The nanobody covered a largely helical surface of a y4mF family transcriptional regulator from an unclassified Variovorax, where exposed aromatic and aliphatic side chains lay among charged ones. All structures and binding changes described here were computed by a model, and none was observed experimentally.

Target sequence (possibly a single domain): MGRMNVNDAAAQARESEEFEASLLQDPEVRFGFDNYEMLKQIGAFLREMRKEGALSQEGLEAASGIGQAEISRLETGEMERGPSLLTLVRLAHAAGKRLVLGLEDLEGQTSEPRRVISL

Starting nanobody: QVQLVESGGGLVQAGGSLRLSCAVSGRTSDIFAMGWFRQAPGKEREFVAGIVVSNGKTYVADSAKGRFTISRDNAKNSVYLQMDSLKPEDTALYYCAALAFDPSSGYGTVKRKYYWGQGTQVTVSS

This is the structural model for those sequences.
């Protein structure tokens, strides 16, 4: 992989930020952007969980009862709404994992106690 | 990995029309939004129009409102910019762009990724 040209990378980064800023002026788009990012994060999380369990999507279907097509959509983030918490727990259990639900302050204060439950 | 290839640029008389196309390939399911930018000689690149993939909502810059329309064809994986009532001021290199979220290493980690085409020239003569 060749060395990146600093001027080219900086110019593209600035123009990319302008693209994002132009779209996110609309609050409805901003809300949709944040949700879309979260759904992609959940999807990536589920895919890694399945792979750690050494399961195919079909194997996860067999173990969870959730259809392979739905698992595929969840893993790619291709949905208008996120999965239910119960769906996430069922998938985790089928992959031999336990979900942990915790809270932290949005400001990122590390001295605050975190509340954690195991599902 | 998303690839964007623009086409449809050219020379046109003022008052004329052009339709720009952007062919999209690769992992298109990761794309949140697409748009068109332009850069005239000696000027900064500027936003022209954008479309949010999931709901089809469109946005057009004030300089292009009423004259330019952005649209998307899911079946052809293409985004279009219909440019009507063209003016010499619309002369620019037009870029297709995509805002996507790509997976990266680590649990639940995704990264915002911006893809740009190489551009297609639009020249409007008076």
């Amino acid at each position: 992989m060749g060395r990146m040209n600093v001027n080219d990378a900086a110019a593209q980064a600035r123009e990319s930020e302008e693209f994002e800023a132009s779209l996110l002026q609309d609050p409805e788009v901003r809300f949709g952007f944040d949700n879309y990012e979260m759904l992609k994060q959940i999807g990536a999380f589920l895919r890694e969980m399945r792979k750690e369990g050494a399961l195919s999507q079909e194997g996860l279907e067999a173990a969870s009862g959730i259809g392979q097509a739905e698992i595929s959509r969840l893993e790619t983030g291709e949905m208008e709404r996120g999965p239910s918490l119960l769906t996430l727990v069922r998938l985790a259990h089928a992959a031999g994992k336990r979900l942990v639900l915790g809270l932290e302050d949005l400001e990122g204060q590390t001295s605050e106690p975190r509340r954690v439950i195991s599902l | 990995q998303v690839q964007l290839v623009e086409s449809g640029g050219g020379l046109v008389q003022a008052g004329g029309s052009l339709r720009l196309s952007c062919a999209v390939s690769g992992r298109t399911s990761d794309i949140f939004a697409m748009g068109w930018f332009r850069q005239a000689p000696g000027k900064e690149r500027e936003f022209v129009a954008g479309i949010v993939v999931s709901n089809g909502k469109t946005y057009v810059a004030d300089s292009a409102k009423g004259r330019f329309t952005i649209s998307r064809d899911n079946a052809k994986n293409s985004v279009y910019l219909q440019m009507d009532s063209l003016k010499p001021e619309d002369t620019a290199l037009y870029y297709c762009a995509a805002l996507a979220f790509d997976p990266s290493s680590g649990y639940g980690t995704v990264k915002r990724k911006y893809y740009w085409g190489q551009g297609t020239q639009v020249t409007v003569s008076s």

Numbering runs sequentially along each chain and follows no antibody scheme. Replacements were always in the binder, and three-letter names denote target residues unless assigned to the binder. Each variant was built on and compared with the reference, the best design up to that point.

The first variant changed aspartate 30 to arginine in CDR1 and glycine 50 to valine in CDR2. The aspartate had formed a salt bridge with Lys40 and a backbone hydrogen bond with Tyr36, while the glycine had grazed Leu23. The modelled interaction got weaker. No reliable pose emerged, possibly because arginine faced a like charge in Lys40, although valine may also have crowded the interface.

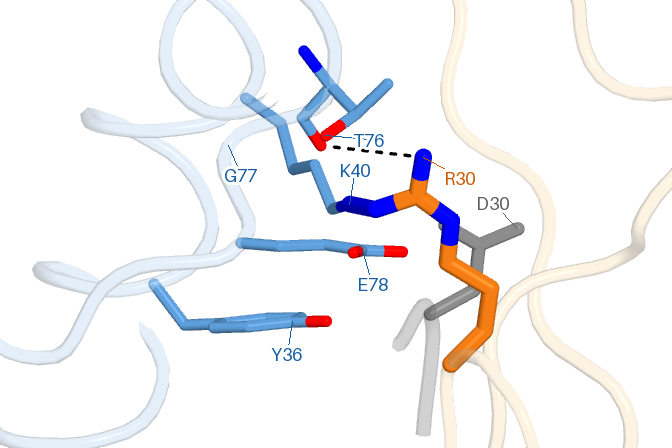
Aspartate 30 to arginine near Tyr36, Lys40 and Glu78, with the old side chain gray, the new one orange and target residues blue. Each close-up shows one of several predicted models, with close polar atoms joined by dashes; the discussion ignores those that don't recur across predictions.

In CDR3, alanine 100 to valine was paired with phenylalanine 101 to tryptophan. The alanine had no stable contact, whereas the phenylalanine lay against Phe33, Tyr36, Glu37 and Lys40. This variant underperformed in silico. Its placement was uncertain, and the larger indole may have fitted that patch poorly.

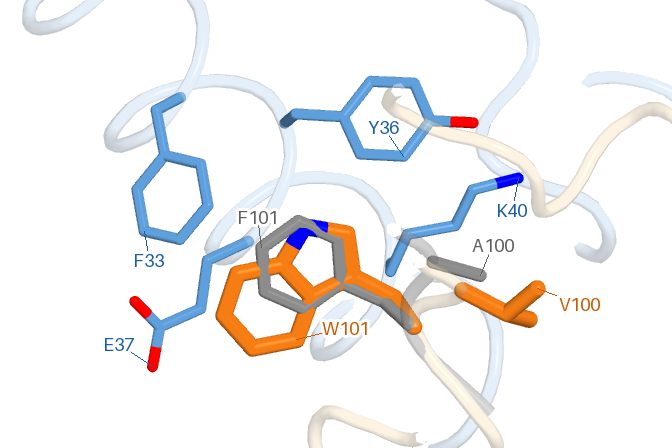
Phenylalanine 101 to tryptophan and alanine 100 to valine, with Phe33, Tyr36, Glu37 and Lys40.

Phenylalanine 101 to glycine came with tyrosine 107 to phenylalanine, also in CDR3. The tyrosine had rested on Phe45, Glu48, Met49 and Glu52, hydrogen bonding to the last. By the model, the variant was less likely to bind. It could not be positioned with confidence, perhaps because glycine left the Phe33 and Tyr36 patch uncovered; the lost hydroxyl's role was unresolved.

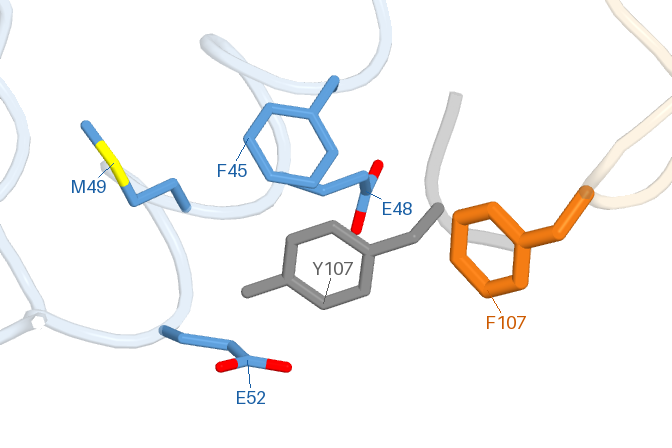
Tyrosine 107 to phenylalanine beside Phe45, Glu48, Met49 and Glu52.

Methionine 34 to phenylalanine in CDR1 and glycine 108 to serine in CDR3 altered residues that had only skimmed the target, at Phe19 and at Gln41, Ala44 and Phe45, respectively. The modelled interaction was about the same, and the reference stood. Both new residues remained marginal. Binder Arg112 gained a salt bridge with Glu37, possibly offsetting lost hydrogen bonds to Asp26 and Glu52.

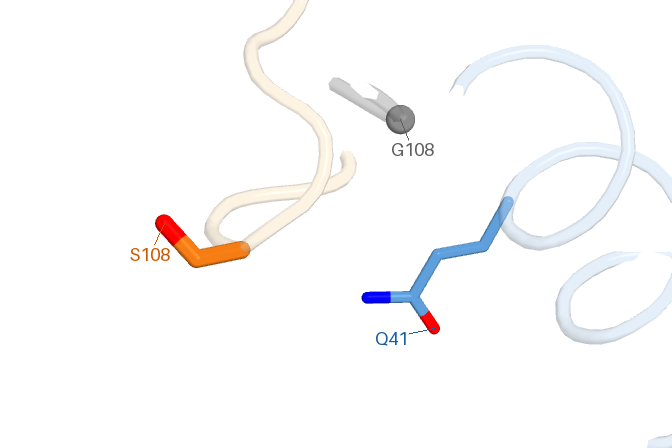
Glycine 108 to serine beside Gln41.

Glycine 108 to proline was combined with valine 110 to isoleucine, whose original side chain had leaned on Lys40 and Gln41. The result was expected to be a weaker binder. No dependable complex was obtained; proline may have constrained CDR3 unfavorably, or isoleucine may have been too bulky.

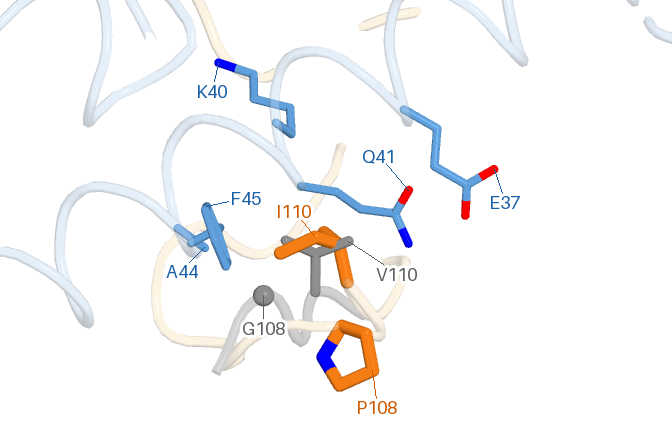
Valine 110 to isoleucine and glycine 108 to proline near Lys40, Gln41 and Phe45.

Isoleucine 31 to tyrosine in CDR1 accompanied tyrosine 114 to serine in CDR3. The isoleucine's backbone had hydrogen bonded to Tyr36, and the tyrosine had contacted Ser16 and hydrogen bonded to Glu20. The pair underperformed in silico. The binding mode was unresolved, but serine was probably too short to stand in for the ring.

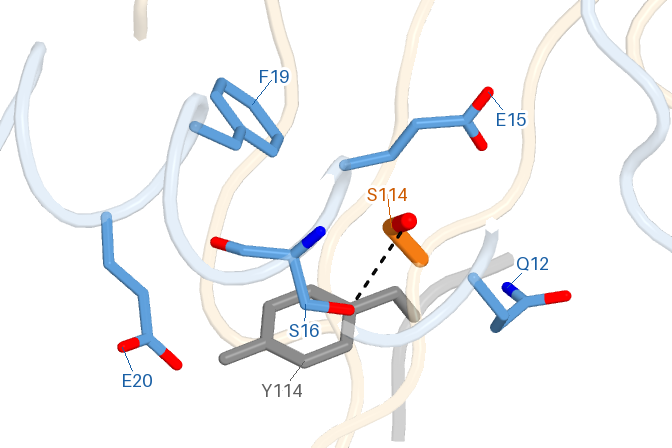
Tyrosine 114 to serine near Ser16, Phe19 and Glu20.

Phenylalanine 32 to tyrosine in CDR1 was joined by tyrosine 59 to tryptophan in CDR2. The phenylalanine had covered Val29, Gly32, Phe33 and Tyr36; the tyrosine had touched Val29 and hydrogen bonded to Asp26. The modelled interaction got stronger, and this variant became the reference. The new tyrosine kept most of the ring packing and hydrogen bonded to the backbone of Val29 and Phe33, while tryptophan lay on Leu23 and Val29. Added polar anchoring and nonpolar burial plausibly outweighed lost contacts with Glu78, although the replacements were not tested separately.

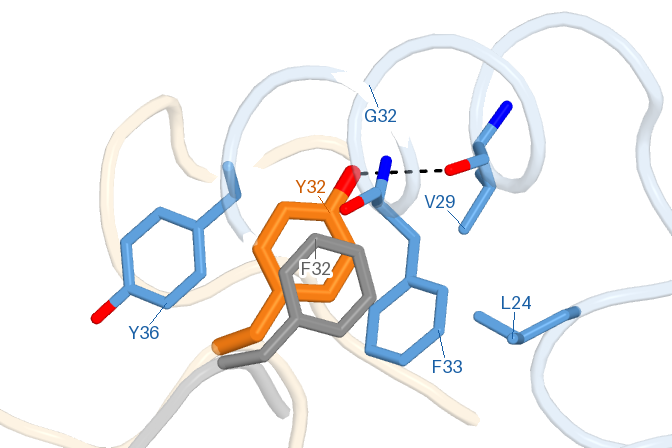
Phenylalanine 32 to tyrosine among Leu24, Val29, Gly32, Phe33 and Tyr36.

Tyrosine 32 to serine altered that backbone-bonded ring, while serine 105 to threonine altered a CDR3 residue without lasting contacts. The model rated this variant far less likely to bind. It lacked a credible pose, probably because serine could neither fill the ring's space nor carry a hydroxyl as far.

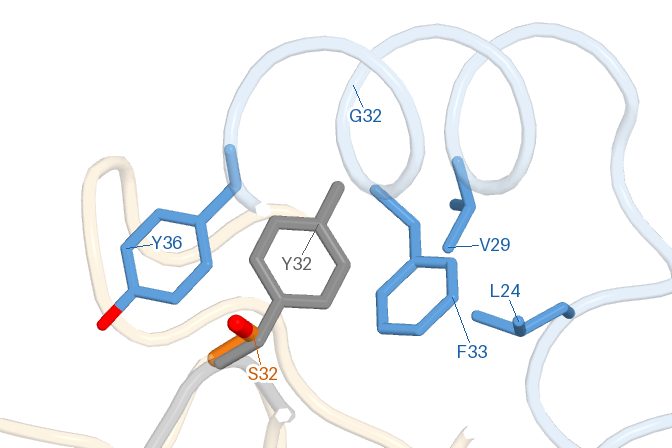
Tyrosine 32 to serine, with Val29, Gly32, Phe33 and Tyr36.

Glycine 35 to leucine in CDR1 and threonine 109 to glutamine in CDR3 enlarged residues that had brushed Leu23 and Ala44, respectively. The modelled interaction became much weaker. No pose was trustworthy, and one possibility was that leucine obstructed the approach of the helix bearing Phe19 and Leu23.

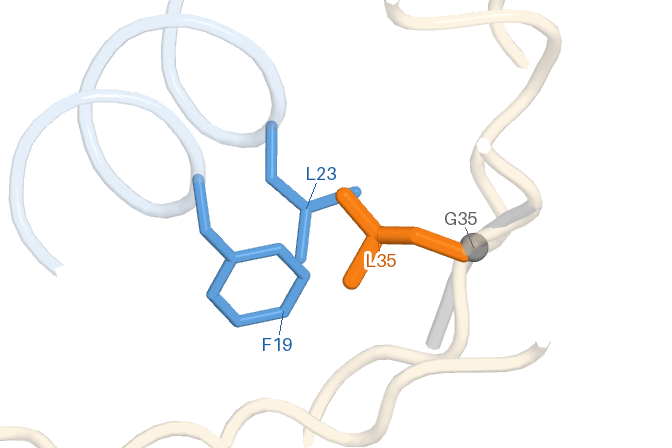
Glycine 35 to leucine near Phe19 and Leu23.

Isoleucine 31 to threonine was tested with tyrosine 114 to methionine. In this reference, the isoleucine scarcely met Tyr36, and the tyrosine lay along Ser16, Phe19 and Glu20, hydrogen bonding to the glutamate. A much weaker binder was expected. The complex was poorly defined, and methionine's lack of a ring or hydrogen bond donor may have contributed.

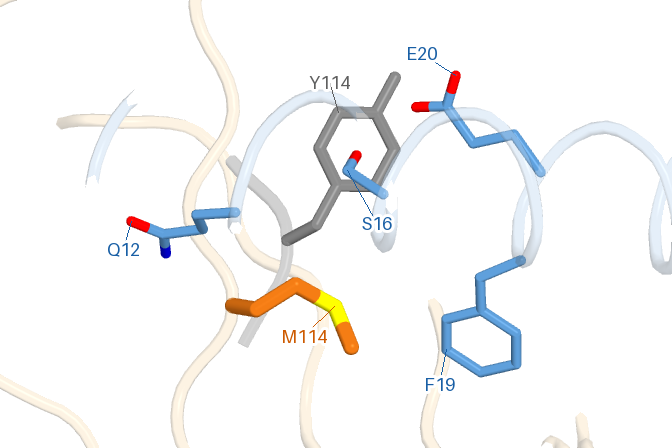
Tyrosine 114 to methionine near Ser16, Phe19 and Glu20.

Serine 105 to aspartate, at a position clear of the target, was paired with glycine 108 to serine, at the edge of Gln41, Ala44 and Phe45. The variant underperformed in silico. Serine 108 settled against Phe45 and aspartate made no stable contact, so the contacts did not explain the decline. Longer-range repulsion from Glu48 was conceivable.

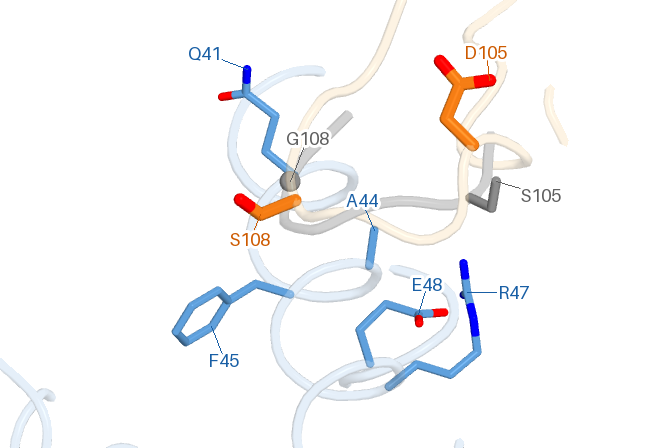
Glycine 108 to serine and serine 105 to aspartate near Phe45, Arg47 and Glu48.

Methionine 34 to proline came with leucine 99 to tyrosine in CDR3. The methionine had lightly touched Leu23, and the leucine had nestled among Phe19, Leu24 and Phe33. By the model, binding was far less likely. No convincing arrangement was found; tyrosine may have overfilled the nonpolar site, or proline may have distorted the nanobody's backbone.

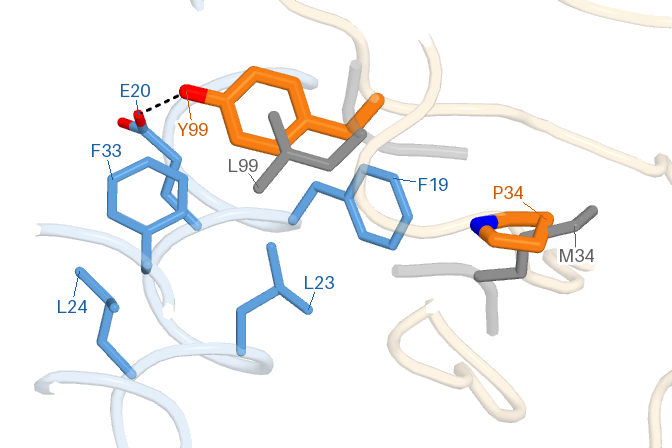
Leucine 99 to tyrosine and methionine 34 to proline, with Phe19, Leu23, Leu24 and Phe33.

Phenylalanine 101 to tryptophan, on the Phe33 and Tyr36 patch, was combined this time with glycine 106 to aspartate, a CDR3 position bordering Glu48. The modelled interaction got much weaker. Placement was unreliable, consistent with excess bulk at 101, repulsion between the acids, or both.

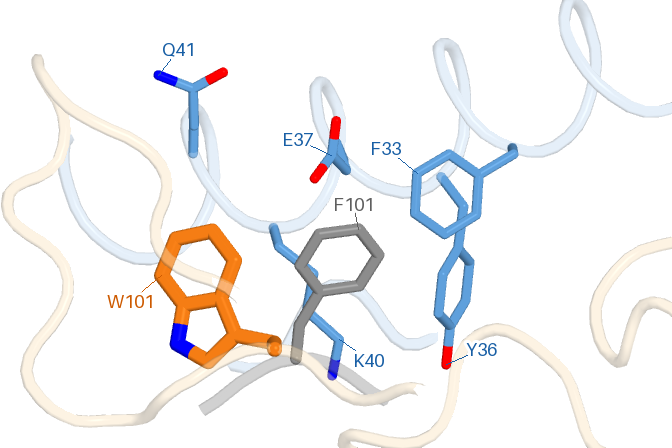
Phenylalanine 101 to tryptophan beside Phe33, Tyr36, Glu37 and Lys40.

Lysine 57 to asparagine in CDR2 accompanied tyrosine 107 to isoleucine. The lysine had formed salt bridges with Asp26 and Glu28, and the tyrosine had spanned Phe45, Glu48, Met49 and Glu52. The variant underperformed by a wide margin in silico. Without a secure pose, lost contacts could not be distinguished from a poor fit of the new side chains.

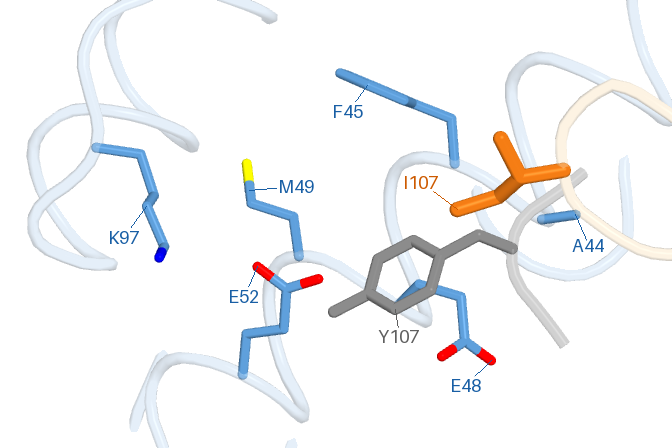
Tyrosine 107 to isoleucine near Phe45, Glu48, Met49 and Glu52.

Phenylalanine 101 to isoleucine changed the residue lying on Phe33, Tyr36, Glu37 and Lys40, and serine 105 to arginine changed one that made no steady contact. This variant was expected to be a stronger binder and became the reference. Isoleucine retained the same partners, arginine found none, and binder Leu99 gained contact with Leu23. A compact side chain may have seated CDR3 better, or the positive charge may have suited the acidic surroundings.

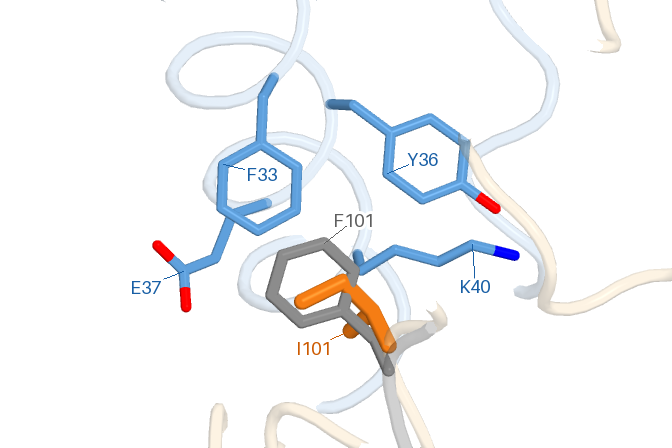
Phenylalanine 101 to isoleucine against Phe33, Tyr36, Glu37 and Lys40.

Methionine 34 to isoleucine, at the fringe of Leu23, was combined with tyrosine 114 to histidine, where the ring had met Ser16, Phe19 and Glu20. The variant outperformed the reference in silico and replaced it. Histidine preserved those contacts, including the Glu20 hydrogen bond, and isoleucine stayed peripheral. A smaller polar ring evidently sufficed, but the contacts did not account for the gain.

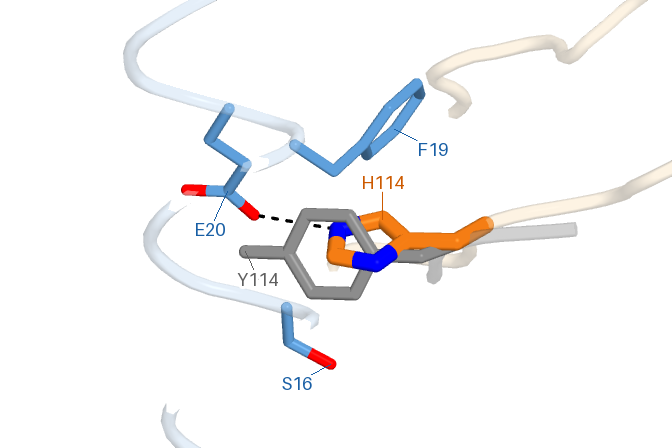
Tyrosine 114 to histidine beside Ser16, Phe19 and Glu20.

Isoleucine 31 to valine and isoleucine 101 to valine shortened residues that had, respectively, grazed Tyr36 and covered the patch from Phe33 to Lys40. The modelled interaction was essentially unchanged, and the reference was kept. Both valines maintained the earlier contacts, suggesting that the extra carbon mattered little.

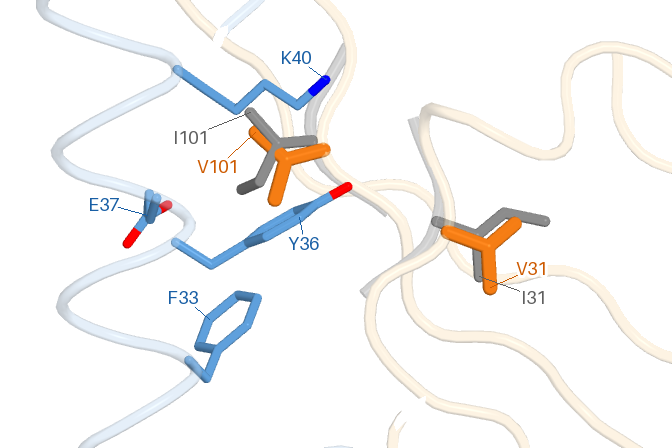
Isoleucine 101 to valine and isoleucine 31 to valine, with Phe33, Tyr36, Glu37 and Lys40.

Lysine 57 to phenylalanine was paired with tyrosine 107 to glycine. The lysine had bridged to Asp26 and Glu28, and the tyrosine had lain on Phe45 through Glu52. By the model, the variant was about as likely to bind, so it was not adopted. Phenylalanine rested on Asp26 and Val29, glycine hardly reached Glu48, and the backbone of binder Gly108 hydrogen bonded to Gln41. These new contacts may have compensated, and neither the salt bridges nor the tyrosine appeared indispensable.

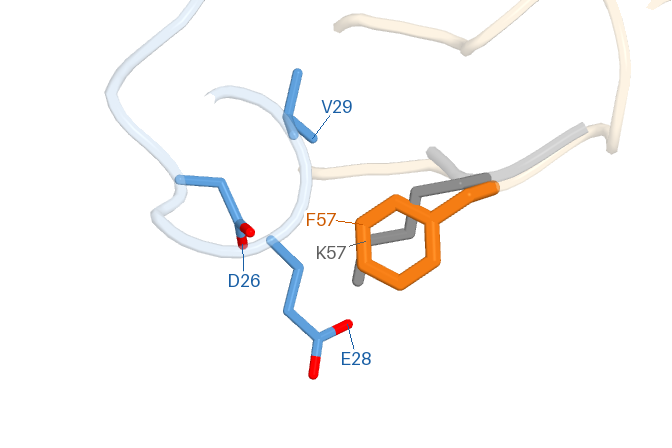
Lysine 57 to phenylalanine beside Asp26, Glu28 and Val29.

The best design overall carried binder residues Tyr32, Ile34, Trp59, Ile101, Arg105 and His114. It had a confidently modelled interface and was expected to be a much stronger binder than the starting nanobody.

Final nanobody: QVQLVESGGGLVQAGGSLRLSCAVSGRTSDIYAIGWFRQAPGKEREFVAGIVVSNGKTWVADSAKGRFTISRDNAKNSVYLQMDSLKPEDTALYYCAALAIDPSRGYGTVKRKHYWGQGTQVTVSS

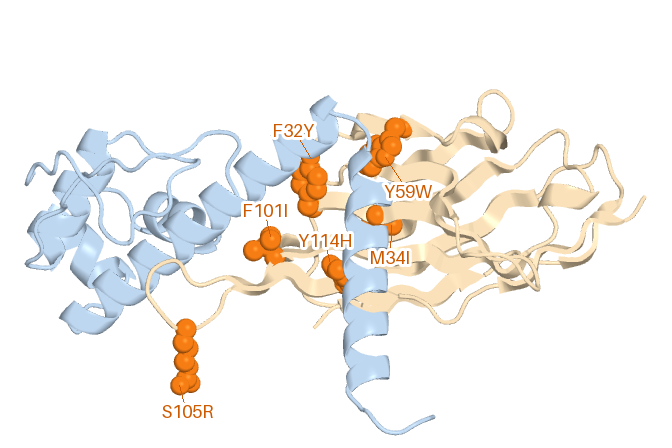
The final complex, with the target pale blue, the binder pale orange and side chains differing from the start as orange spheres.

The predictions favored close coverage of the target's nonpolar Phe19, Leu23, Leu24, Val29, Phe33 and Tyr36. On the binder, this meant a tyrosine at 32 reaching the target backbone, tryptophan at 59, leucine at 99 and a compact branched side chain at 101, supported by framework Phe37 and Phe47. At the acidic margin, they favored a hydrogen-bonding ring at 114 facing Glu20, with binder Arg45 and Arg112 supplying salt bridges. Positions 57 and 107 tolerated at least one very different combination.

Because replacements came in pairs, the cautions remained tentative. The predictions disfavored variants with tryptophan or glycine at 101, serine at 32, serine or methionine at 114, added bulk at 35, 50 or 99, proline at 34 or 108, arginine at 30, or aspartate at 105 or 106.